# Fitting a nanobody to a bacterial S4 domain

How does a binder cover a surface where greasy side chains lie among amides, charges and backbone groups? It has to bury the nonpolar parts while leaving the polar ones a partner or access to water. That is the problem posed by this site on a bacterial RNA-binding S4 domain-containing protein, and the binder is a 121-residue nanobody.

Target sequence: MPSTQPITEDYIKLDSFLKWQNLVDTGGAAKQMIQDGEIRVNGKIETRRGRKLVKGDKVTFKGKTLTVEI

Starting nanobody: QVQLQESGGGLVQPGSSLRLSCAASGFDIGESNMAWVRQAPGKGPEWVSSIMAGSGNIWYATSVKGRFSISRDNPSKTLYLQMNSLRPEDSAVYYCARSTTTSSGIFKVYRGQGTQVTVSS

The predicted pose of the binder on its target:
Amino acid sequence: MPSTQPITEDYIKLDSFLKWQNLVDTGGAAKQMIQDGEIRVNGKIETRRGRKLVKGDKVTFKGKTLTVEI
Amino acid sequence: QVQLQESGGGLVQPGSSLRLSCAASGFDIGESNMAWVRQAPGKGPEWVSSIMAGSGNIWYATSVKGRFSISRDNPSKTLYLQMNSLRPEDSAVYYCARSTTTSSGIFKVYRGQGTQVTVSS
């Protein structure tokens, strides 16, 4: 059952997050980095570009961790 | 306070063009990462295009590359999305968005109210 959260703010896909944060130079780089296992979500390696990031999720990249507050 | 106001949506036929505008206030759009995000009924949000602070590097989703063009006019504090060769699958509410990341690593998104784009024959 959906929660009370607004539908437009439910999640951001991992590859979009990387691109919007300018964490990669190209869209191909985002795809490659995710598929090579360079990204952790909540401490676990994530290889799916479409991983849904919700409020409170933590994305770790090159030793840095960002917390999602969407 | 940060405010974002989208406009320019409408009902158009396939193959048409539309230009969306986003009036921004309360911050410097040239120093912020800005994006267009769309959401169709029953679907999750899709990041369409973004333009980066400073350098102005531009990104497009594969589904719109070659048809859509993002730009900004820093003096008028306006972000644009030129949409050409519109298709029915482009139908969605389009949101202007700004992101910030705090020094402690908190990524936050600000979005406007959205403007409806409907592409139907």

All structures and binding effects here are inferred by computation, not measured. Numbering is sequential along each chain and follows no antibody scheme. Each variant is made from the best design so far, called the incumbent, and compared with it.

## 1. M52H

What does M52H do to affinity? Predicted affinity rises sharply, and the variant becomes the incumbent. In CDR2, methionine lies against target W20 and N22, whereas histidine keeps only N22. Binder S55 and N57 gain hydrogen bonds to that asparagine, and binder W59 gains one to the backbone of target K19. Histidine may help organize this polar patch.

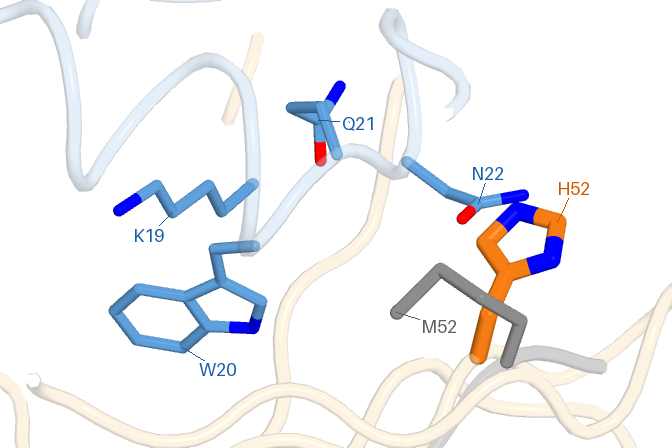
M52H beside target W20 and N22, with the old side chain gray, the new one orange and target residues blue. Only one of the repeated predictions is pictured each time, with dashes for its possible hydrogen bonds; some don't hold up in repeat predictions, and the text doesn't count them.

## 2. S50F+F107Y+V109L

Would S50F+F107Y+V109L strengthen the grip? No, the predicted grip is much weaker, and no reliable complex emerges. In the incumbent, all three positions touch target W20. Enlarging them may crowd its ring, but no single substitution can be blamed.

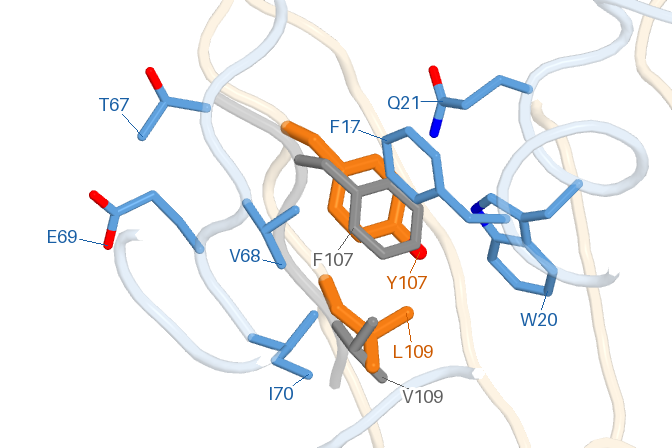
F107Y and V109L near target F17, W20 and I70.

## 3. H52I

Will H52I let the binder engage more strongly? No, it is predicted to engage less strongly. Isoleucine still meets target N22, but binder S55 loses its hydrogen bond there, while binder N33 gains one to the backbone of target W20. A purely nonpolar side chain seems to suit this patch less well than histidine.

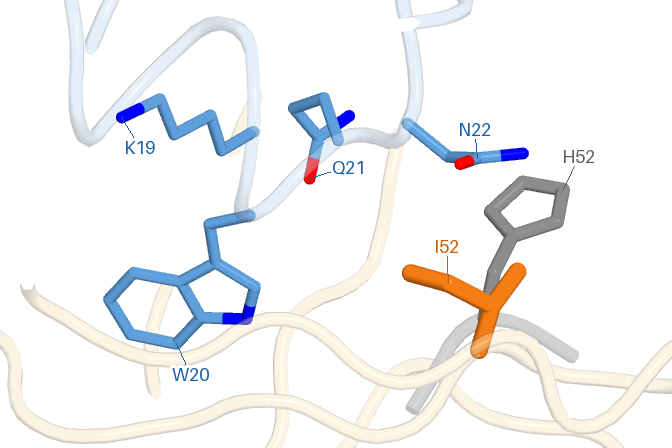
H52I beside target K19, W20, Q21 and N22.

## 4. K108N

How would a binder differing only by K108N compare? Its computed affinity is far lower. The long CDR3 lysine rests against target E69, which asparagine scarcely reaches, and binder W59 loses its bond to the backbone of target K19. Both reach and positive charge probably matter beside the glutamate.

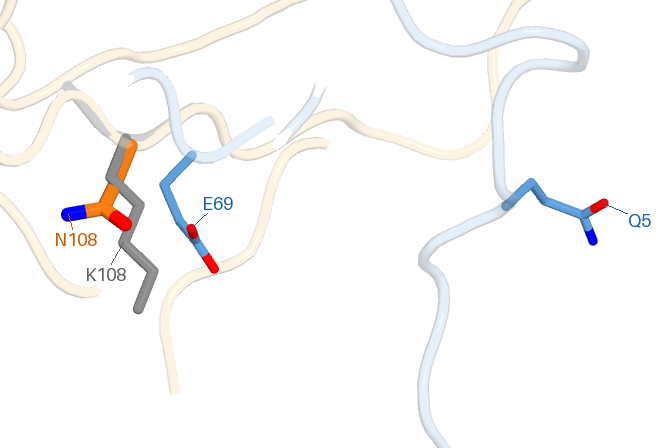
K108N with target Q5 and E69.

## 5. T101I

Up, down or flat: where does T101I take binding? Up, in the prediction, making this the incumbent. Threonine's hydrogen bond to target Q21 gives way to a nonpolar contact between isoleucine and target L66. Binder N33 and S99 now bond to the glutamine, so CDR3 appears to gain hydrophobic contact without stranding an amide.

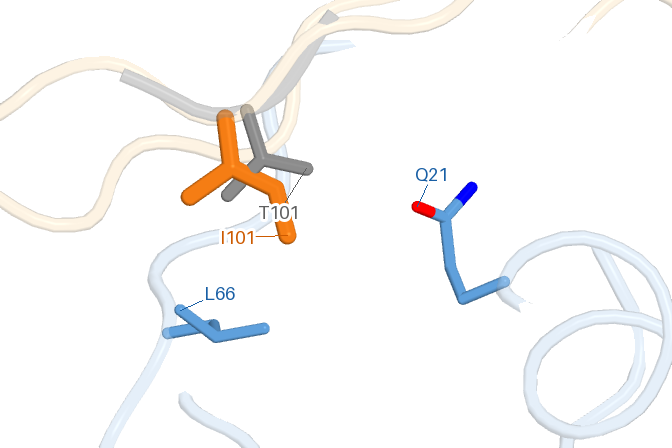
T101I with target Q21 and L66.

## 6. S99G

What effect does S99G have on affinity? Predicted affinity decreases. This CDR3 serine hydrogen-bonds to target W20 and Q21, whereas glycine only grazes the tryptophan. Binder W47 also loses contact with target S16 and K19, and new backbone bonds elsewhere apparently fail to compensate.

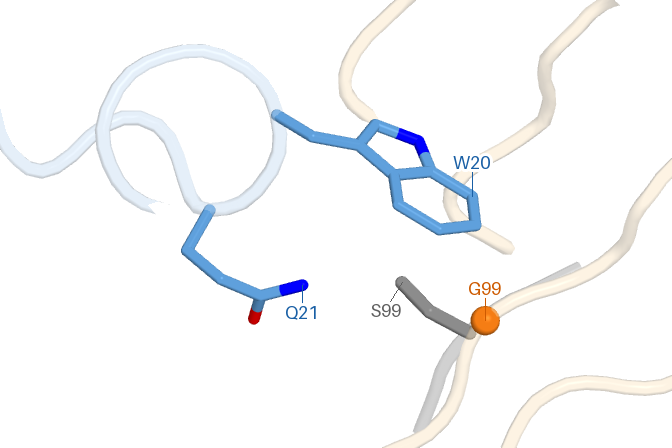
S99G beside target W20 and Q21.

## 7. S55T+S99G+S103E

Would S55T+S99G+S103E tighten the hold? No, the modelled hold weakens. Binder position 55 loses its hydrogen bond to target N22, and position 99 loses those to target W20 and Q21. Binder position 103 has no lasting contact before or after. The missing bonds are a plausible cause, though only S99G has been tried alone.

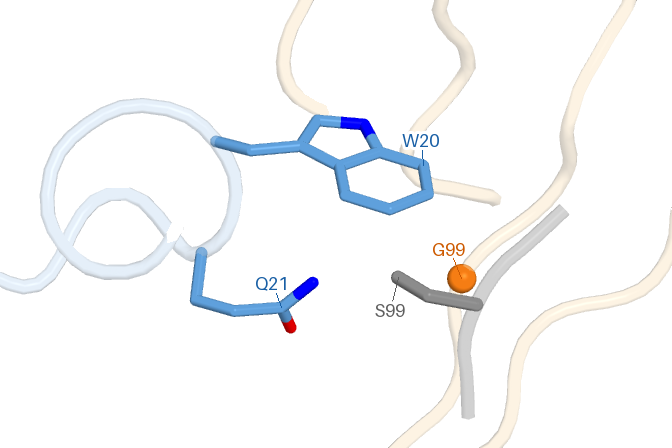
The S99G substitution of this variant, with target W20 and Q21.

## 8. N33T

Will N33T make the binder engage more firmly? No, predicted binding is about as strong, and the incumbent stays. In CDR1, asparagine's hydrogen bonds to target W20 and Q21 give way to a faint touch on the tryptophan. Binder H52 picks up a bond to the backbone of target Q21, which may offset the loss.

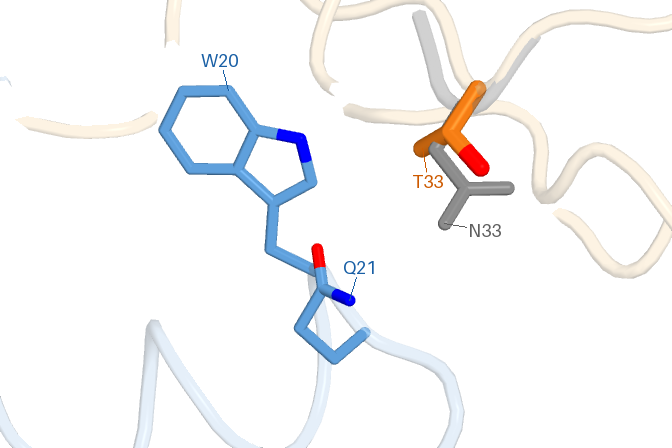
N33T near target W20 and Q21.

## 9. A35E

If A35E were the only difference, how would affinity compare? It is predicted to be much lower, with no dependable binding arrangement. The small alanine sits against target W20. Glutamate would probably force both bulk and an unpaired charge against that ring.

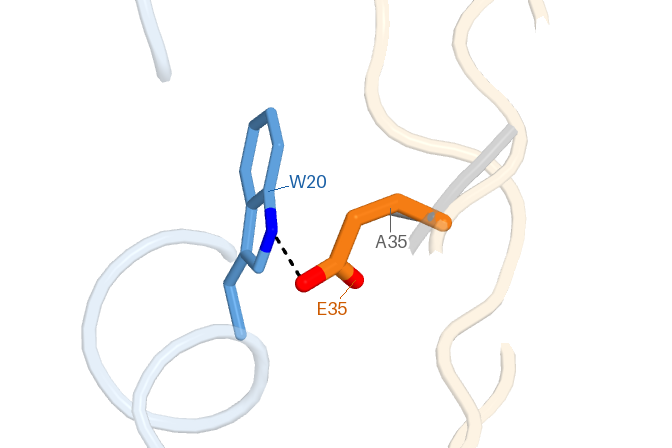
A35E next to target W20.

## 10. S55E+S99M+I106T

Does S55E+S99M+I106T send binding up, down or nowhere? Far down, by the prediction, and the binder cannot be placed reliably. The two serines it removes supply hydrogen bonds to target W20, Q21 and N22, while the isoleucine touches target E69. Methionine may crowd the tryptophan, but the effects cannot be separated.

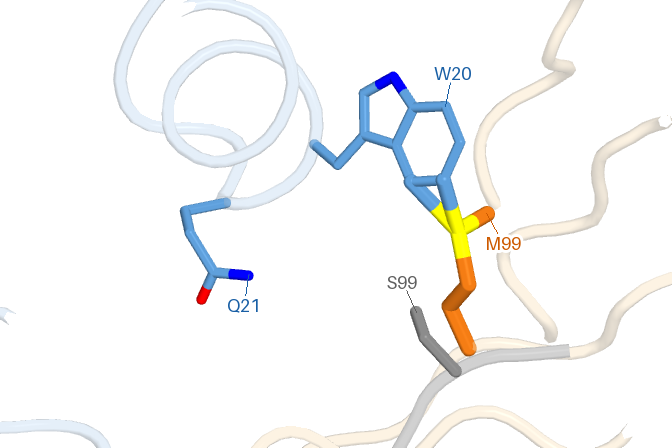
S99M beside target W20 and Q21.

## 11. S50W

How does S50W affect affinity? Computed affinity falls steeply. The CDR2 serine touches target W20, and the new tryptophan reaches target K19 as well. However, binder W47 loses target S16 and K19, and binder N33 loses its bond to target Q21. The large ring seems to make contact at its neighbors' expense.

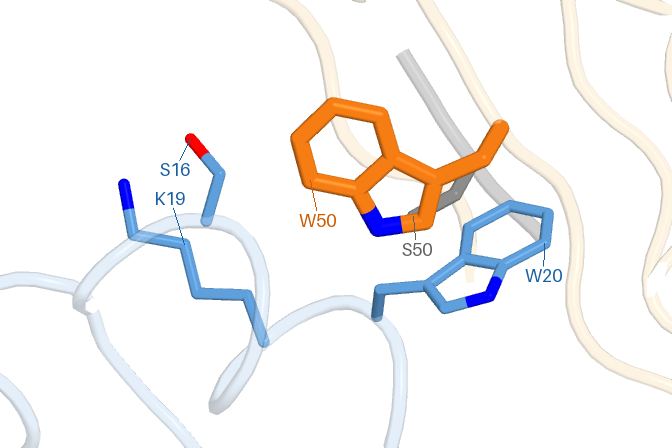
S50W with target S16, K19 and W20.

## 12. N33L+H52N+S99Y

Would N33L+H52N+S99Y improve the grip? No, the expected grip is far weaker, and the new contacts are too uncertain to describe. The original residues together hold target W20, Q21 and N22. Lost hydrogen bonds and tyrosine's bulk could both contribute.

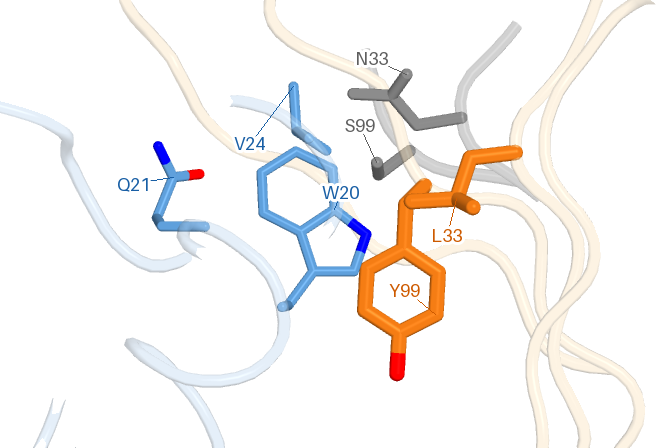
N33L and S99Y near target W20, Q21 and V24.

## 13. S99F

Will S99F let the binder engage more strongly? No, far less strongly in the prediction, which yields no trustworthy complex. Phenylalanine's side chain cannot replace serine's hydrogen bonding to target W20 and Q21. Glycine's cannot either, yet costs less, which suggests that space here is tight.

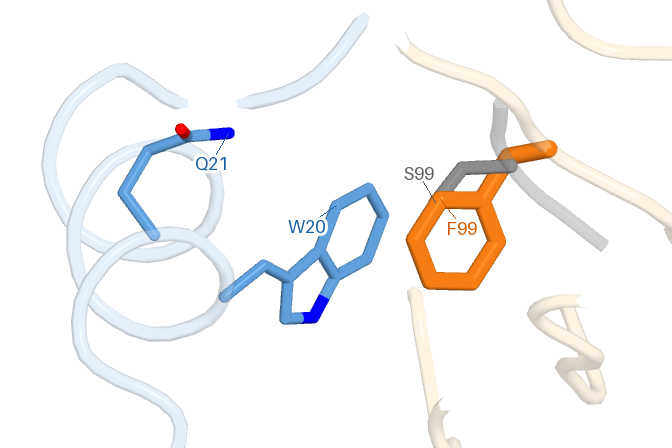
S99F beside target W20 and Q21.

## 14. F107D

How would the incumbent fare with only F107D added? Predicted affinity is much lower, and no convincing fit is found. Phenylalanine nestles among target F17, W20, Q21 and V68, while its backbone pairs with the target strand at T67 and E69. A short, charged aspartate is presumably a poor filling for this largely hydrophobic hollow.

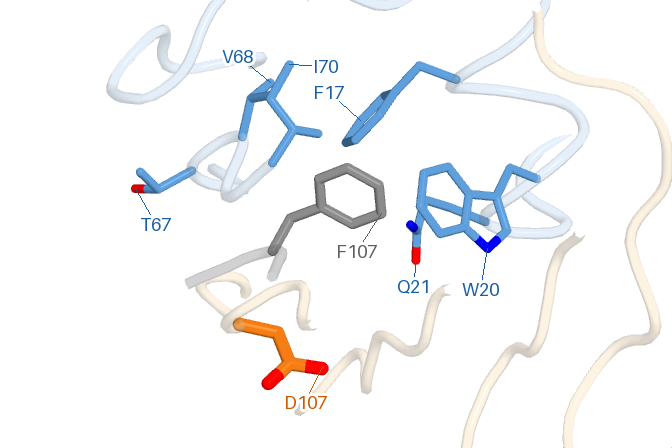
F107D among target F17, W20, Q21 and V68.

## 15. I58T+S99G+I106T

Is binding up, down or flat with I58T+S99G+I106T? Predicted binding is up, and all three substitutions pass into the incumbent. Glycine now bonds through its backbone to target Q21. Binder position 106 still touches target E69, position 58 still lacks a lasting contact, and binder S55 and N57 lose their bonds to target N22.

Because S99G alone is unfavorable, one or both threonines appear to matter. The contacts do not explain how.

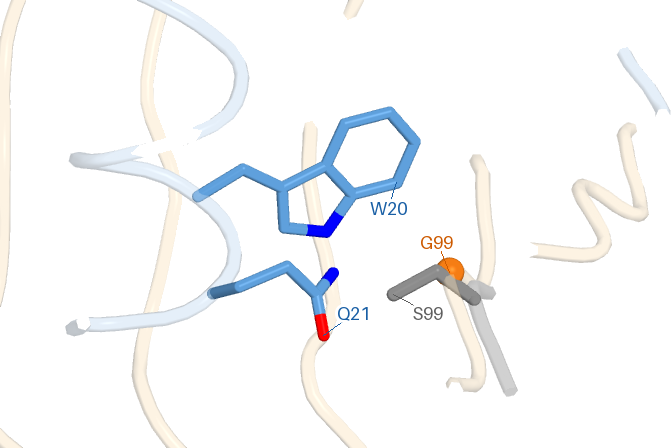
S99G in this variant, with target W20 and Q21.

## 16. D28T+G54Y+I101T

What does D28T+G54Y+I101T do to affinity? Modelled affinity drops greatly. Binder positions 28 and 54 make no stable contact in either form. At position 101, isoleucine leans on target Q21 and L66, which threonine hardly reaches, and binder N33 also loses its bond to that glutamine. This fits the earlier gain from T101I, though the other substitutions may contribute.

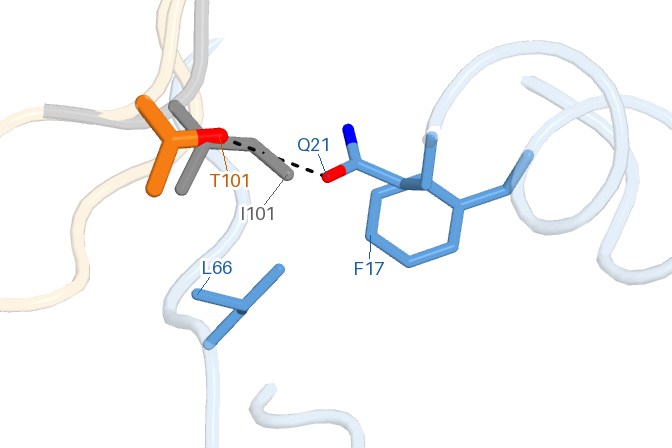
I101T near target F17, Q21 and L66.

## 17. H52M+G99A+I101T

Would H52M+G99A+I101T strengthen the hold? No, the predicted hold is far weaker, with no well-defined complex. The variant undoes two individually favorable substitutions, which face target N22 and L66, and adds a methyl group where glycine meets target Q21. The share of each is unknown.

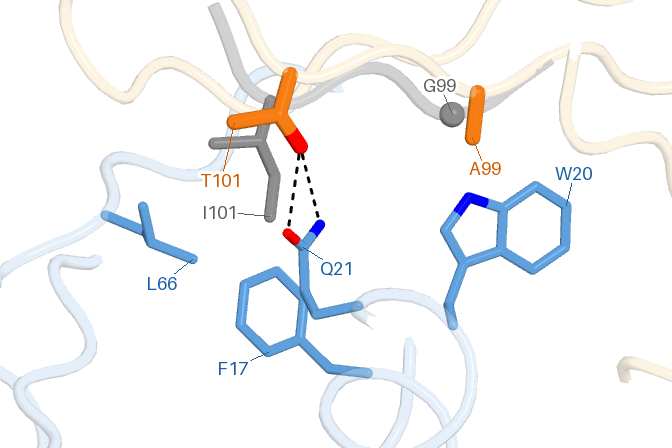
I101T and G99A with target W20, Q21 and L66.

## What does this target want from a binder?

The best design is variant 15, which carries M52H+I58T+S99G+T101I+I106T. It is predicted to bind far better than the start, through a confidently modelled interface.

Its sequence: QVQLQESGGGLVQPGSSLRLSCAASGFDIGESNMAWVRQAPGKGPEWVSSIHAGSGNTWYATSVKGRFSISRDNPSKTLYLQMNSLRPEDSAVYYCARGTITSSGTFKVYRGQGTQVTVSS

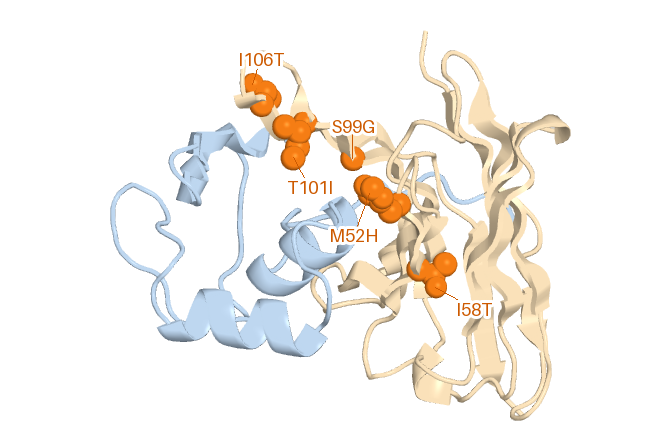
The whole final complex, with the target pale blue, the binder pale orange and side chains that differ from the start as orange spheres.

The predictions favor surrounding target W20 with small residues at binder positions 35, 50 and 99, alongside the larger nonpolar W47, F107 and V109. Whether serine or glycine serves better at 99 depends on the accompanying substitutions.

They also favor histidine at 52 beside target N22, hydrophobic isoleucine at 101 against target L66, and a long, positive lysine at 108 by target E69. Binder position 33 tolerates threonine in place of asparagine. CDR3 backbone pairing with target T67 and E69, binder W59 across target V24 to T26, and a salt bridge from binder R111 to target D10 extend the modelled interface, though none is tested separately.

The predictions argue against added bulk or negative charge around target W20, and against shortening the side chains that reach target L66 and E69.